Biochemist: The target is a Bro-N domain-containing protein from Enterobacterales: MAALSIQPISFSFRETHDIRIHLINAEPWFCLKDVCEVLTVDRTSRLLRELDRKGWANCHTSTEGGEQQLVYVNEPNLYRIIFRSNKPEAKQFQNWVFDDVLPTIK

The starting nanobody, numbered sequentially, is: QVQLVESGGGLVQAGGTLKLSCAASGSIDDIITMAWYRQAPGKQRELVASIWYDDDTNYADSVKGRFTISKDNAENTLYLRMNSLKPEDTAVYYCKAVTLTDGTLYDYWGQGTQVTVSS

The predicted pose of the binder on its target:
Amino acid sequence: MAALSIQPISFSFRETHDIRIHLINAEPWFCLKDVCEVLTVDRTSRLLRELDRKGWANCHTSTEGGEQQLVYVNEPNLYRIIFRSNKPEAKQFQNWVFDDVLPTIK
Amino acid sequence: QVQLVESGGGLVQAGGTLKLSCAASGSIDDIITMAWYRQAPGKQRELVASIWYDDDTNYADSVKGRFTISKDNAENTLYLRMNSLKPEDTAVYYCKAVTLTDGTLYDYWGQGTQVTVSS
């Protein structure tokens, strides 16, 4: 059992976006704000209502603008977001998760 | 931005009933949770009841069975029906909304409405 991460880690998607990830029991939880910037989602509250409530949580996060409460989504909710997207980047983002993120965290 | 205005407070005898209202305006589509809090003099503000966008509710143990939280999405108004009021329920009652905007949660508070329960 790996120790829980108390700090988010950042992974770079295509050198254009950094995605913050918390590890909880070796499971990745993805920063919703960062995911939505990649997929150009502008109505995050509407999107959240279509996700599984057990699959998201908030975490205090230090940002350049100060402390903020950011929403993180688990892997199943991340796939719900990706599969509903019609943006060209969605498939590339999915492949990045499988090829780069998951192998790094196990 | 969300603005919250509470109303419906007042003086009531023990055993009585009040219905609080909280009218929400502004960026209300971003609201994911609304709640009532209360603060008695010299005490910390405490959660009374909360309601989520899918109508799931929570209540403080001290008010279960006596208070009912509800909302009217068409009027963008949150309610708290308070039955069987006790002097211990005397407090300023605050409406709270939590929004999700661009992945960030924000808290908004009303100015409060006084509830006074006499013995």

Structural biologist: All structures and binding effects here are computed predictions, with no experimental measurements behind them.

Biochemist: With T to I at position 104 in the binder, is the complex more or less stable?

Structural biologist: More stable, as predicted, so this becomes the template for further substitutions. Both CDR3 side chains rest against target Q68 and L70. Isoleucine probably suits that leucine better, despite a lost salt bridge and backbone hydrogen bond nearby.

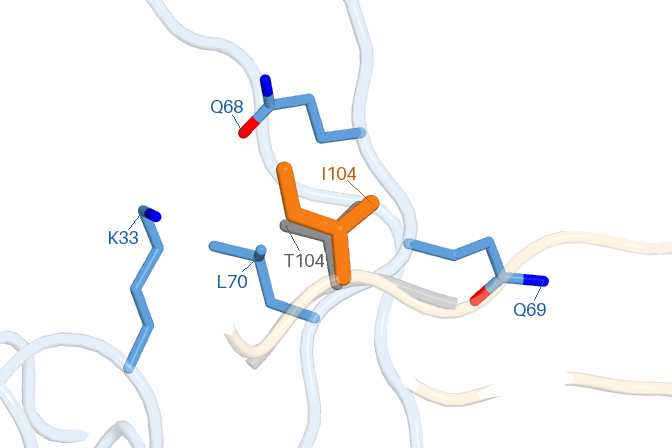
T to I at position 104, old side chain gray and new orange, with target Q68 and L70 in blue. Here and below, any dashes link polar atoms that lie close in one sampled model; a bond that most other predictions lack is treated as absent in the text.

Biochemist: Does Y to V at position 53 improve affinity?

Structural biologist: No, predicted affinity drops sharply. This CDR2 tyrosine lies against target R49 and R53, while valine reaches only R49. Binder D29 and I31 also lose their backbone hydrogen bonds to that arginine, suggesting the ring helps position it.

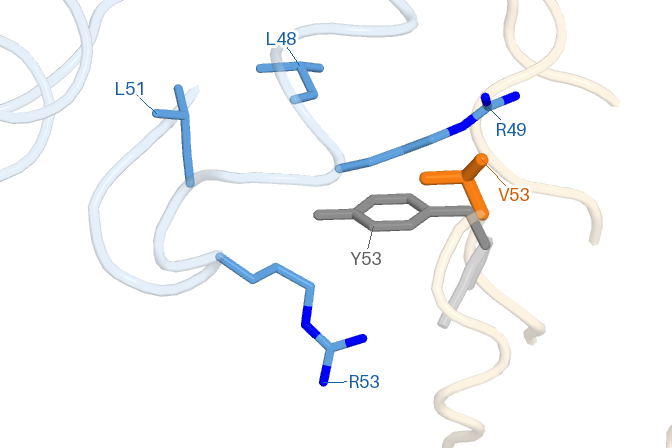
Y to V at position 53, with target R49 and R53.

Biochemist: Does G to E at position 103 make a better or worse binder?

Structural biologist: A far worse one, by prediction. The glycine backbone hydrogen-bonds to target T44, whereas the variant has no reliable placement. Glutamate may be too large here.

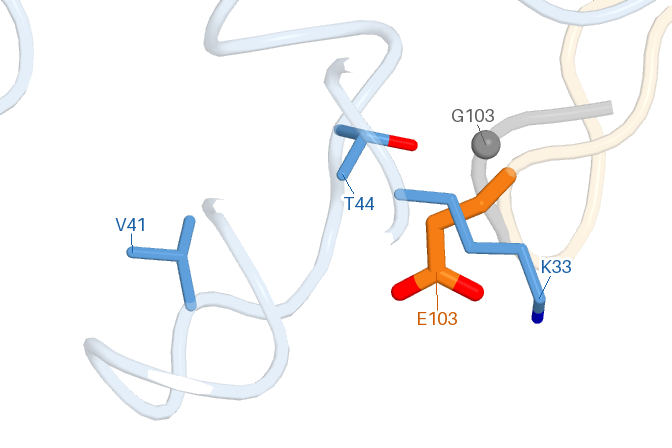
G to E at position 103, with target K33 and T44.

Biochemist: Would a variant with I to F at position 32, T to Q at position 101 and L to W at position 105 bind less well than the template?

Structural biologist: Yes, less well in the model. Phenylalanine trades target W56 for S45 and R49, tryptophan adds target L48 and W56, and glutamine makes no lasting contact. The binder shifts, perhaps to accommodate the rings, and its D102 loses a backbone hydrogen bond to target T44.

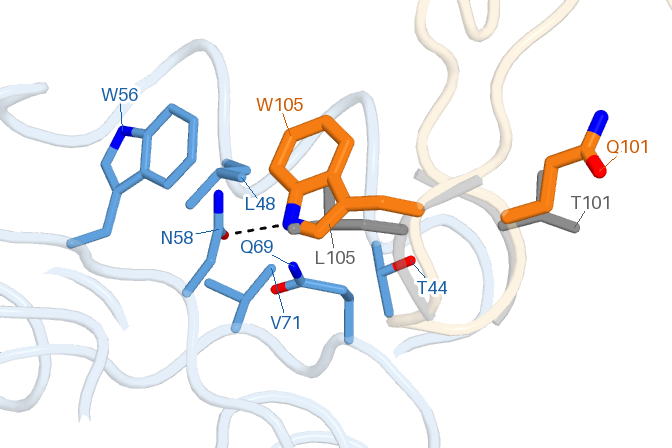
L to W at position 105 and T to Q at position 101, with target T44, W56 and N58.

Biochemist: What happens to stability with Y to S at position 53, L to T at position 100 and L to F at position 105?

Structural biologist: The predicted complex is far less stable. In the template, L100 nestles among target T44, S45, L48 and V71, and L105 meets target N58, Q69 and V71. The variant has no dependable arrangement, and no substitution can be singled out.

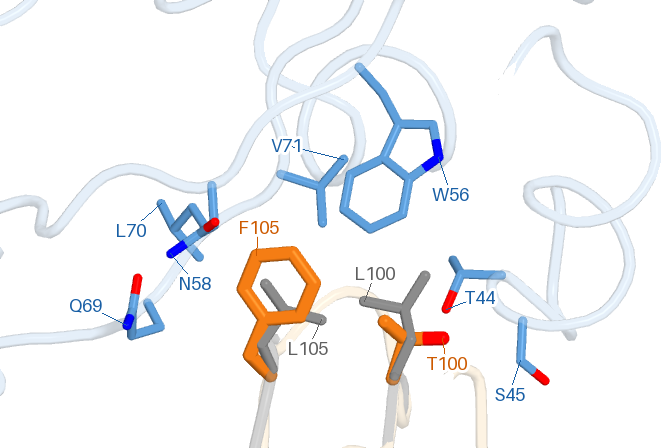
L to F at position 105 and L to T at position 100, overlaid on the template's pose, with target T44, N58 and V71.

Biochemist: Does affinity improve with Y to F at position 53, L to I at position 100 and G to S at position 103?

Structural biologist: No, computed affinity drops. Phenylalanine and isoleucine keep their predecessors' partners, and serine adds target L32 and K33. However, binder D102 loses backbone hydrogen bonds to target K33 and T44, and binder I32 leaves target L48, which may outweigh that gain.

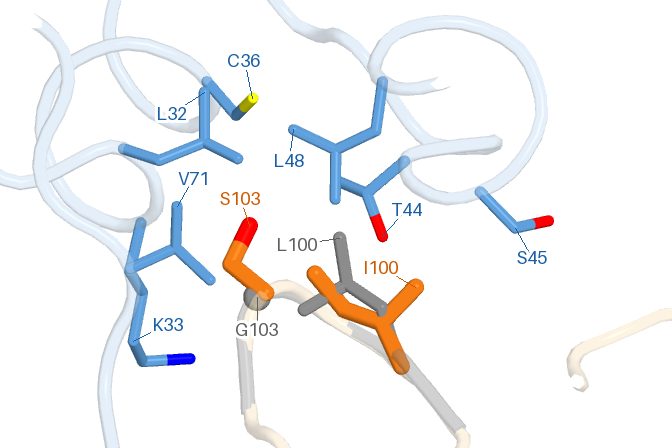
L to I at position 100 and G to S at position 103, with target K33, T44 and L48.

Biochemist: Is the binder better or worse with D to L at position 30?

Structural biologist: Much worse, the prediction says. This CDR1 aspartate hydrogen-bonds to target S45. Leucine's side chain cannot, which may be why no convincing binding mode emerges.

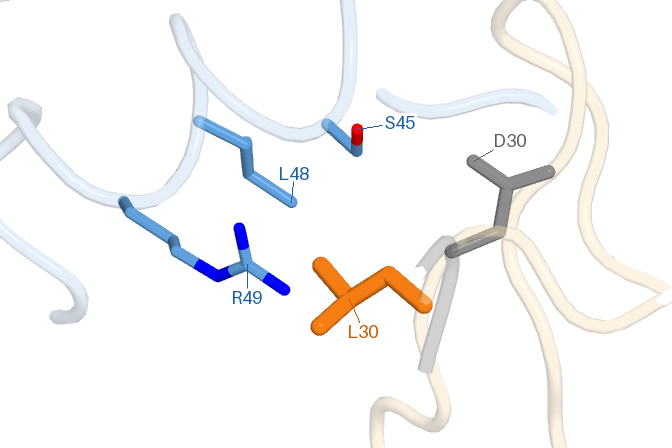
D to L at position 30, with target S45 and R49.

Biochemist: Would the variant with D to W at position 56 bind less well?

Structural biologist: No, it is expected to bind about as well, and the template stays. Tryptophan loses the salt bridge to target R53 but still leans on it. Binder Y53 moves from target R53 to target W56, possibly compensating.

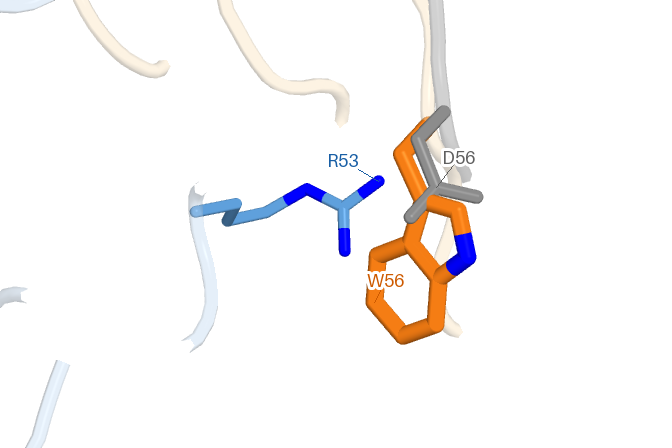
D to W at position 56, with target R53.

Biochemist: Do D to H at position 30 and G to Y at position 103 make the complex more or less stable?

Structural biologist: Far less stable, as modelled. The original residues hydrogen-bond to target S45 and T44 respectively, and the variant cannot be placed with confidence. Either losing aspartate or crowding position 103 could be responsible.

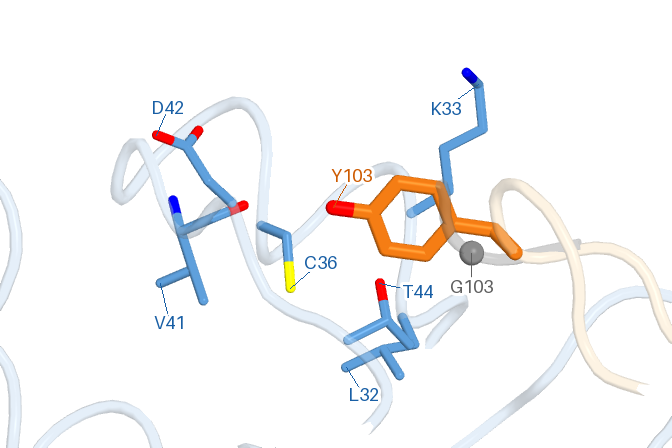
G to Y at position 103, with target L32, K33 and T44.

Biochemist: Do W to M at position 52 and L to F at position 100 improve affinity?

Structural biologist: Yes, predicted affinity improves, and both enter the template. Methionine keeps target R53 but gives up target W56, which binder Y53 now touches. Phenylalanine retains leucine's partners and reaches target L32, plausibly filling a hydrophobic hollow better, though the two effects cannot be separated.

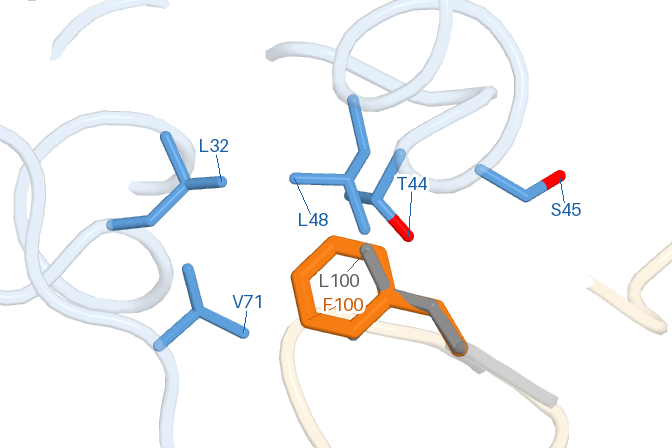
L to F at position 100, with target L32, L48 and V71.

Biochemist: Do D to V at position 29 and L to A at position 105 give a better or worse binder?

Structural biologist: A much worse one in the prediction, with no trustworthy pose. Binder D29 holds target R49 through its backbone, while L105 covers target N58, Q69 and V71. Alanine probably sacrifices that packing, though valine may also hurt.

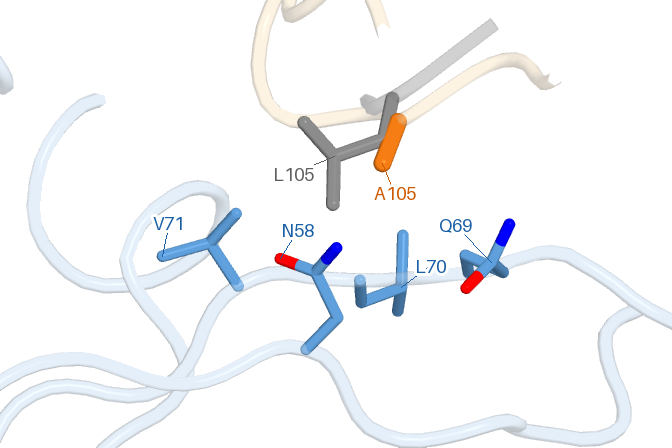
L to A at position 105, with target N58, Q69 and V71.

Biochemist: Would a variant with D to Y at position 29, D to S at position 30 and T to R at position 101 bind less well?

Structural biologist: Yes, far less well, as computed. Tyrosine keeps the backbone bond to target R49, but serine loses the hydrogen bond to target S45. Arginine, like threonine, only grazes target T44. Removing two acids and adding a base may also suit this arginine-bearing surface poorly.

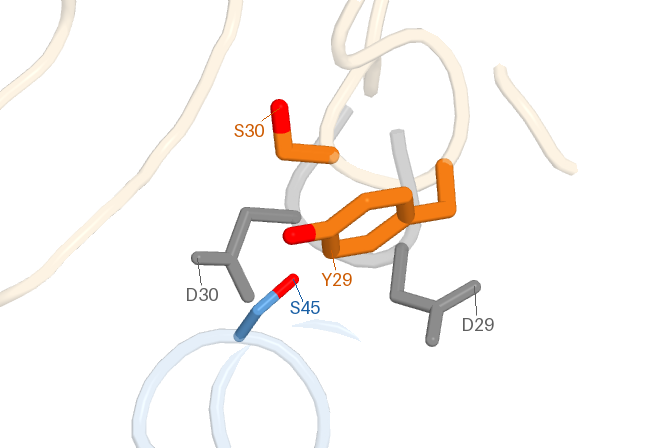
D to Y at position 29 and D to S at position 30, with target S45.

Biochemist: Is the complex more or less stable with F to L at position 100 and I to Y at position 104?

Structural biologist: Much less stable, by prediction. Leucine loses target L32, while tyrosine keeps target K33 and Q68 and adds L70. That fits a preference for phenylalanine at 100, but the contacts hardly explain so large a drop.

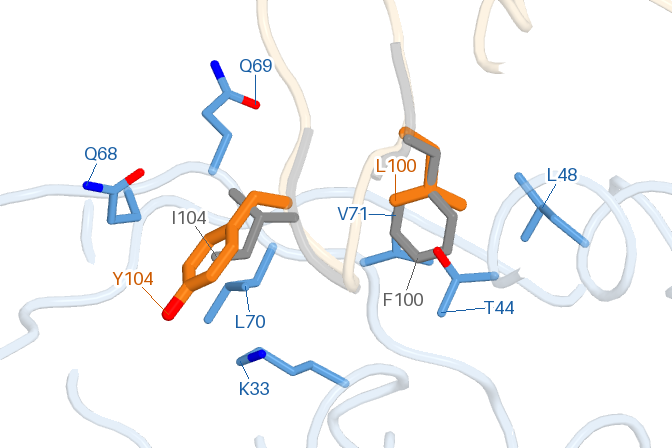
F to L at position 100 and I to Y at position 104, with target K33, L48 and L70.

Biochemist: Does affinity improve with I to L at position 31, V to T at position 98 and G to A at position 103?

Structural biologist: Yes, modelled affinity improves, and all three join the template. Position 31 keeps its backbone bond to target R49, and neither residue at 98 steadily touches the target. Alanine preserves the backbone bond to target T44 and adds packing against it and K33. That methyl may help, as may binder I32 regaining target W56.

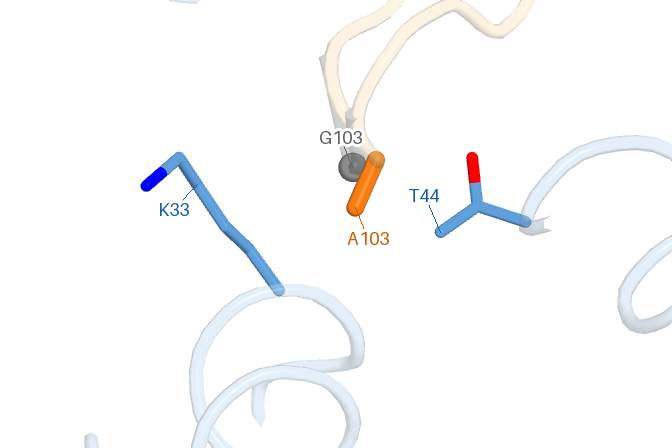
G to A at position 103, with target K33 and T44.

Biochemist: Does Y to N at position 53 make the binder better or worse?

Structural biologist: Far worse, as predicted, with no clear docking position. Tyrosine spans target R49, R53 and W56 and hydrogen-bonds to the R49 backbone. Asparagine, like valine, presumably lacks the reach and broad face required.

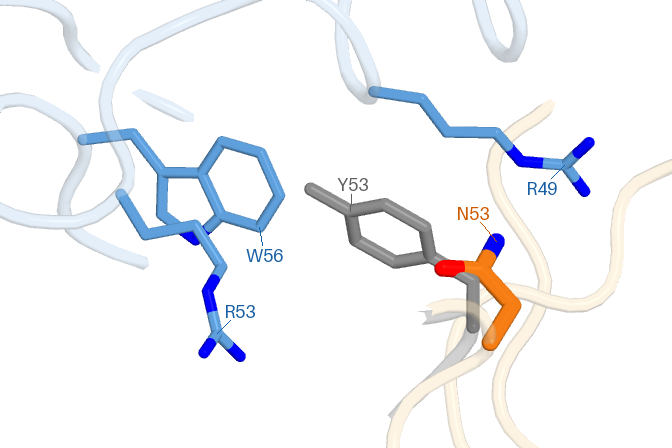
Y to N at position 53, overlaid on the template's pose, with target R49, R53 and W56.

Biochemist: Would a variant with I to L at position 32, D to F at position 56 and F to S at position 100 bind less well?

Structural biologist: Yes, much less well in the model. Leucine swaps target W56 for S45, and position 56 loses its salt bridge to target R53. Serine hydrogen-bonds to target T44 but abandons L32, L48 and V71, plausibly the greatest cost.

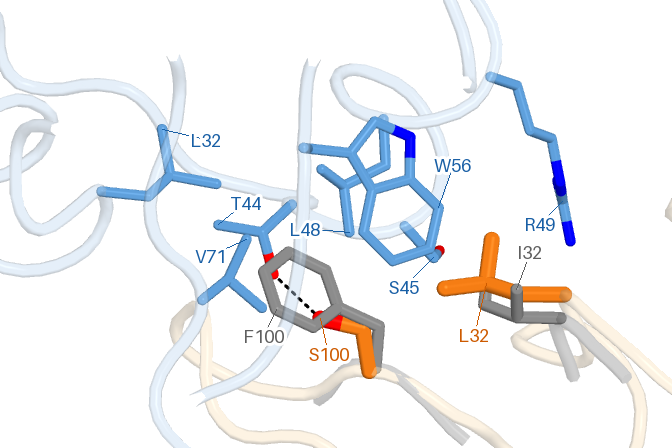
F to S at position 100 and I to L at position 32, with target T44, L48, W56 and V71.

Biochemist: Which design is best overall?

Structural biologist: The template carrying L31, M52, T98, F100, A103 and I104. It has a confidently modelled interface and is predicted to bind far better than the starting nanobody.

Its sequence is: QVQLVESGGGLVQAGGTLKLSCAASGSIDDLITMAWYRQAPGKQRELVASIMYDDDTNYADSVKGRFTISKDNAENTLYLRMNSLKPEDTAVYYCKATTFTDAILYDYWGQGTQVTVSS

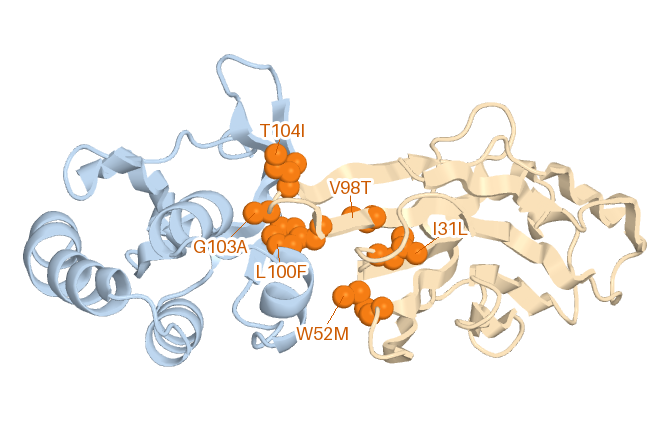
The final complex, target pale blue and binder pale orange, with side chains that differ from the start as orange spheres.

Biochemist: What does this target want from a binder?

Structural biologist: The predictions favor hydrophobic packing from CDR3: phenylalanine at 100 against target L32, L48 and V71, isoleucine at 104 beside target Q68, and leucine at 105 along target Q69. Position 103 does best small, with alanine against target T44. The support for F100, A103 and L105 comes only from combined substitutions.

In CDR1 and CDR2, they favor aspartate at 30 for target S45, backbone bonds from 29 and 31 to target R49, and tyrosine at 53 across both target arginines. Acids at 54 and 56 pair with target R53, although 56 tolerates tryptophan.

They argue against bulky residues at 103, small side chains at 53, 100 or 105, and replacing the aspartate at 30.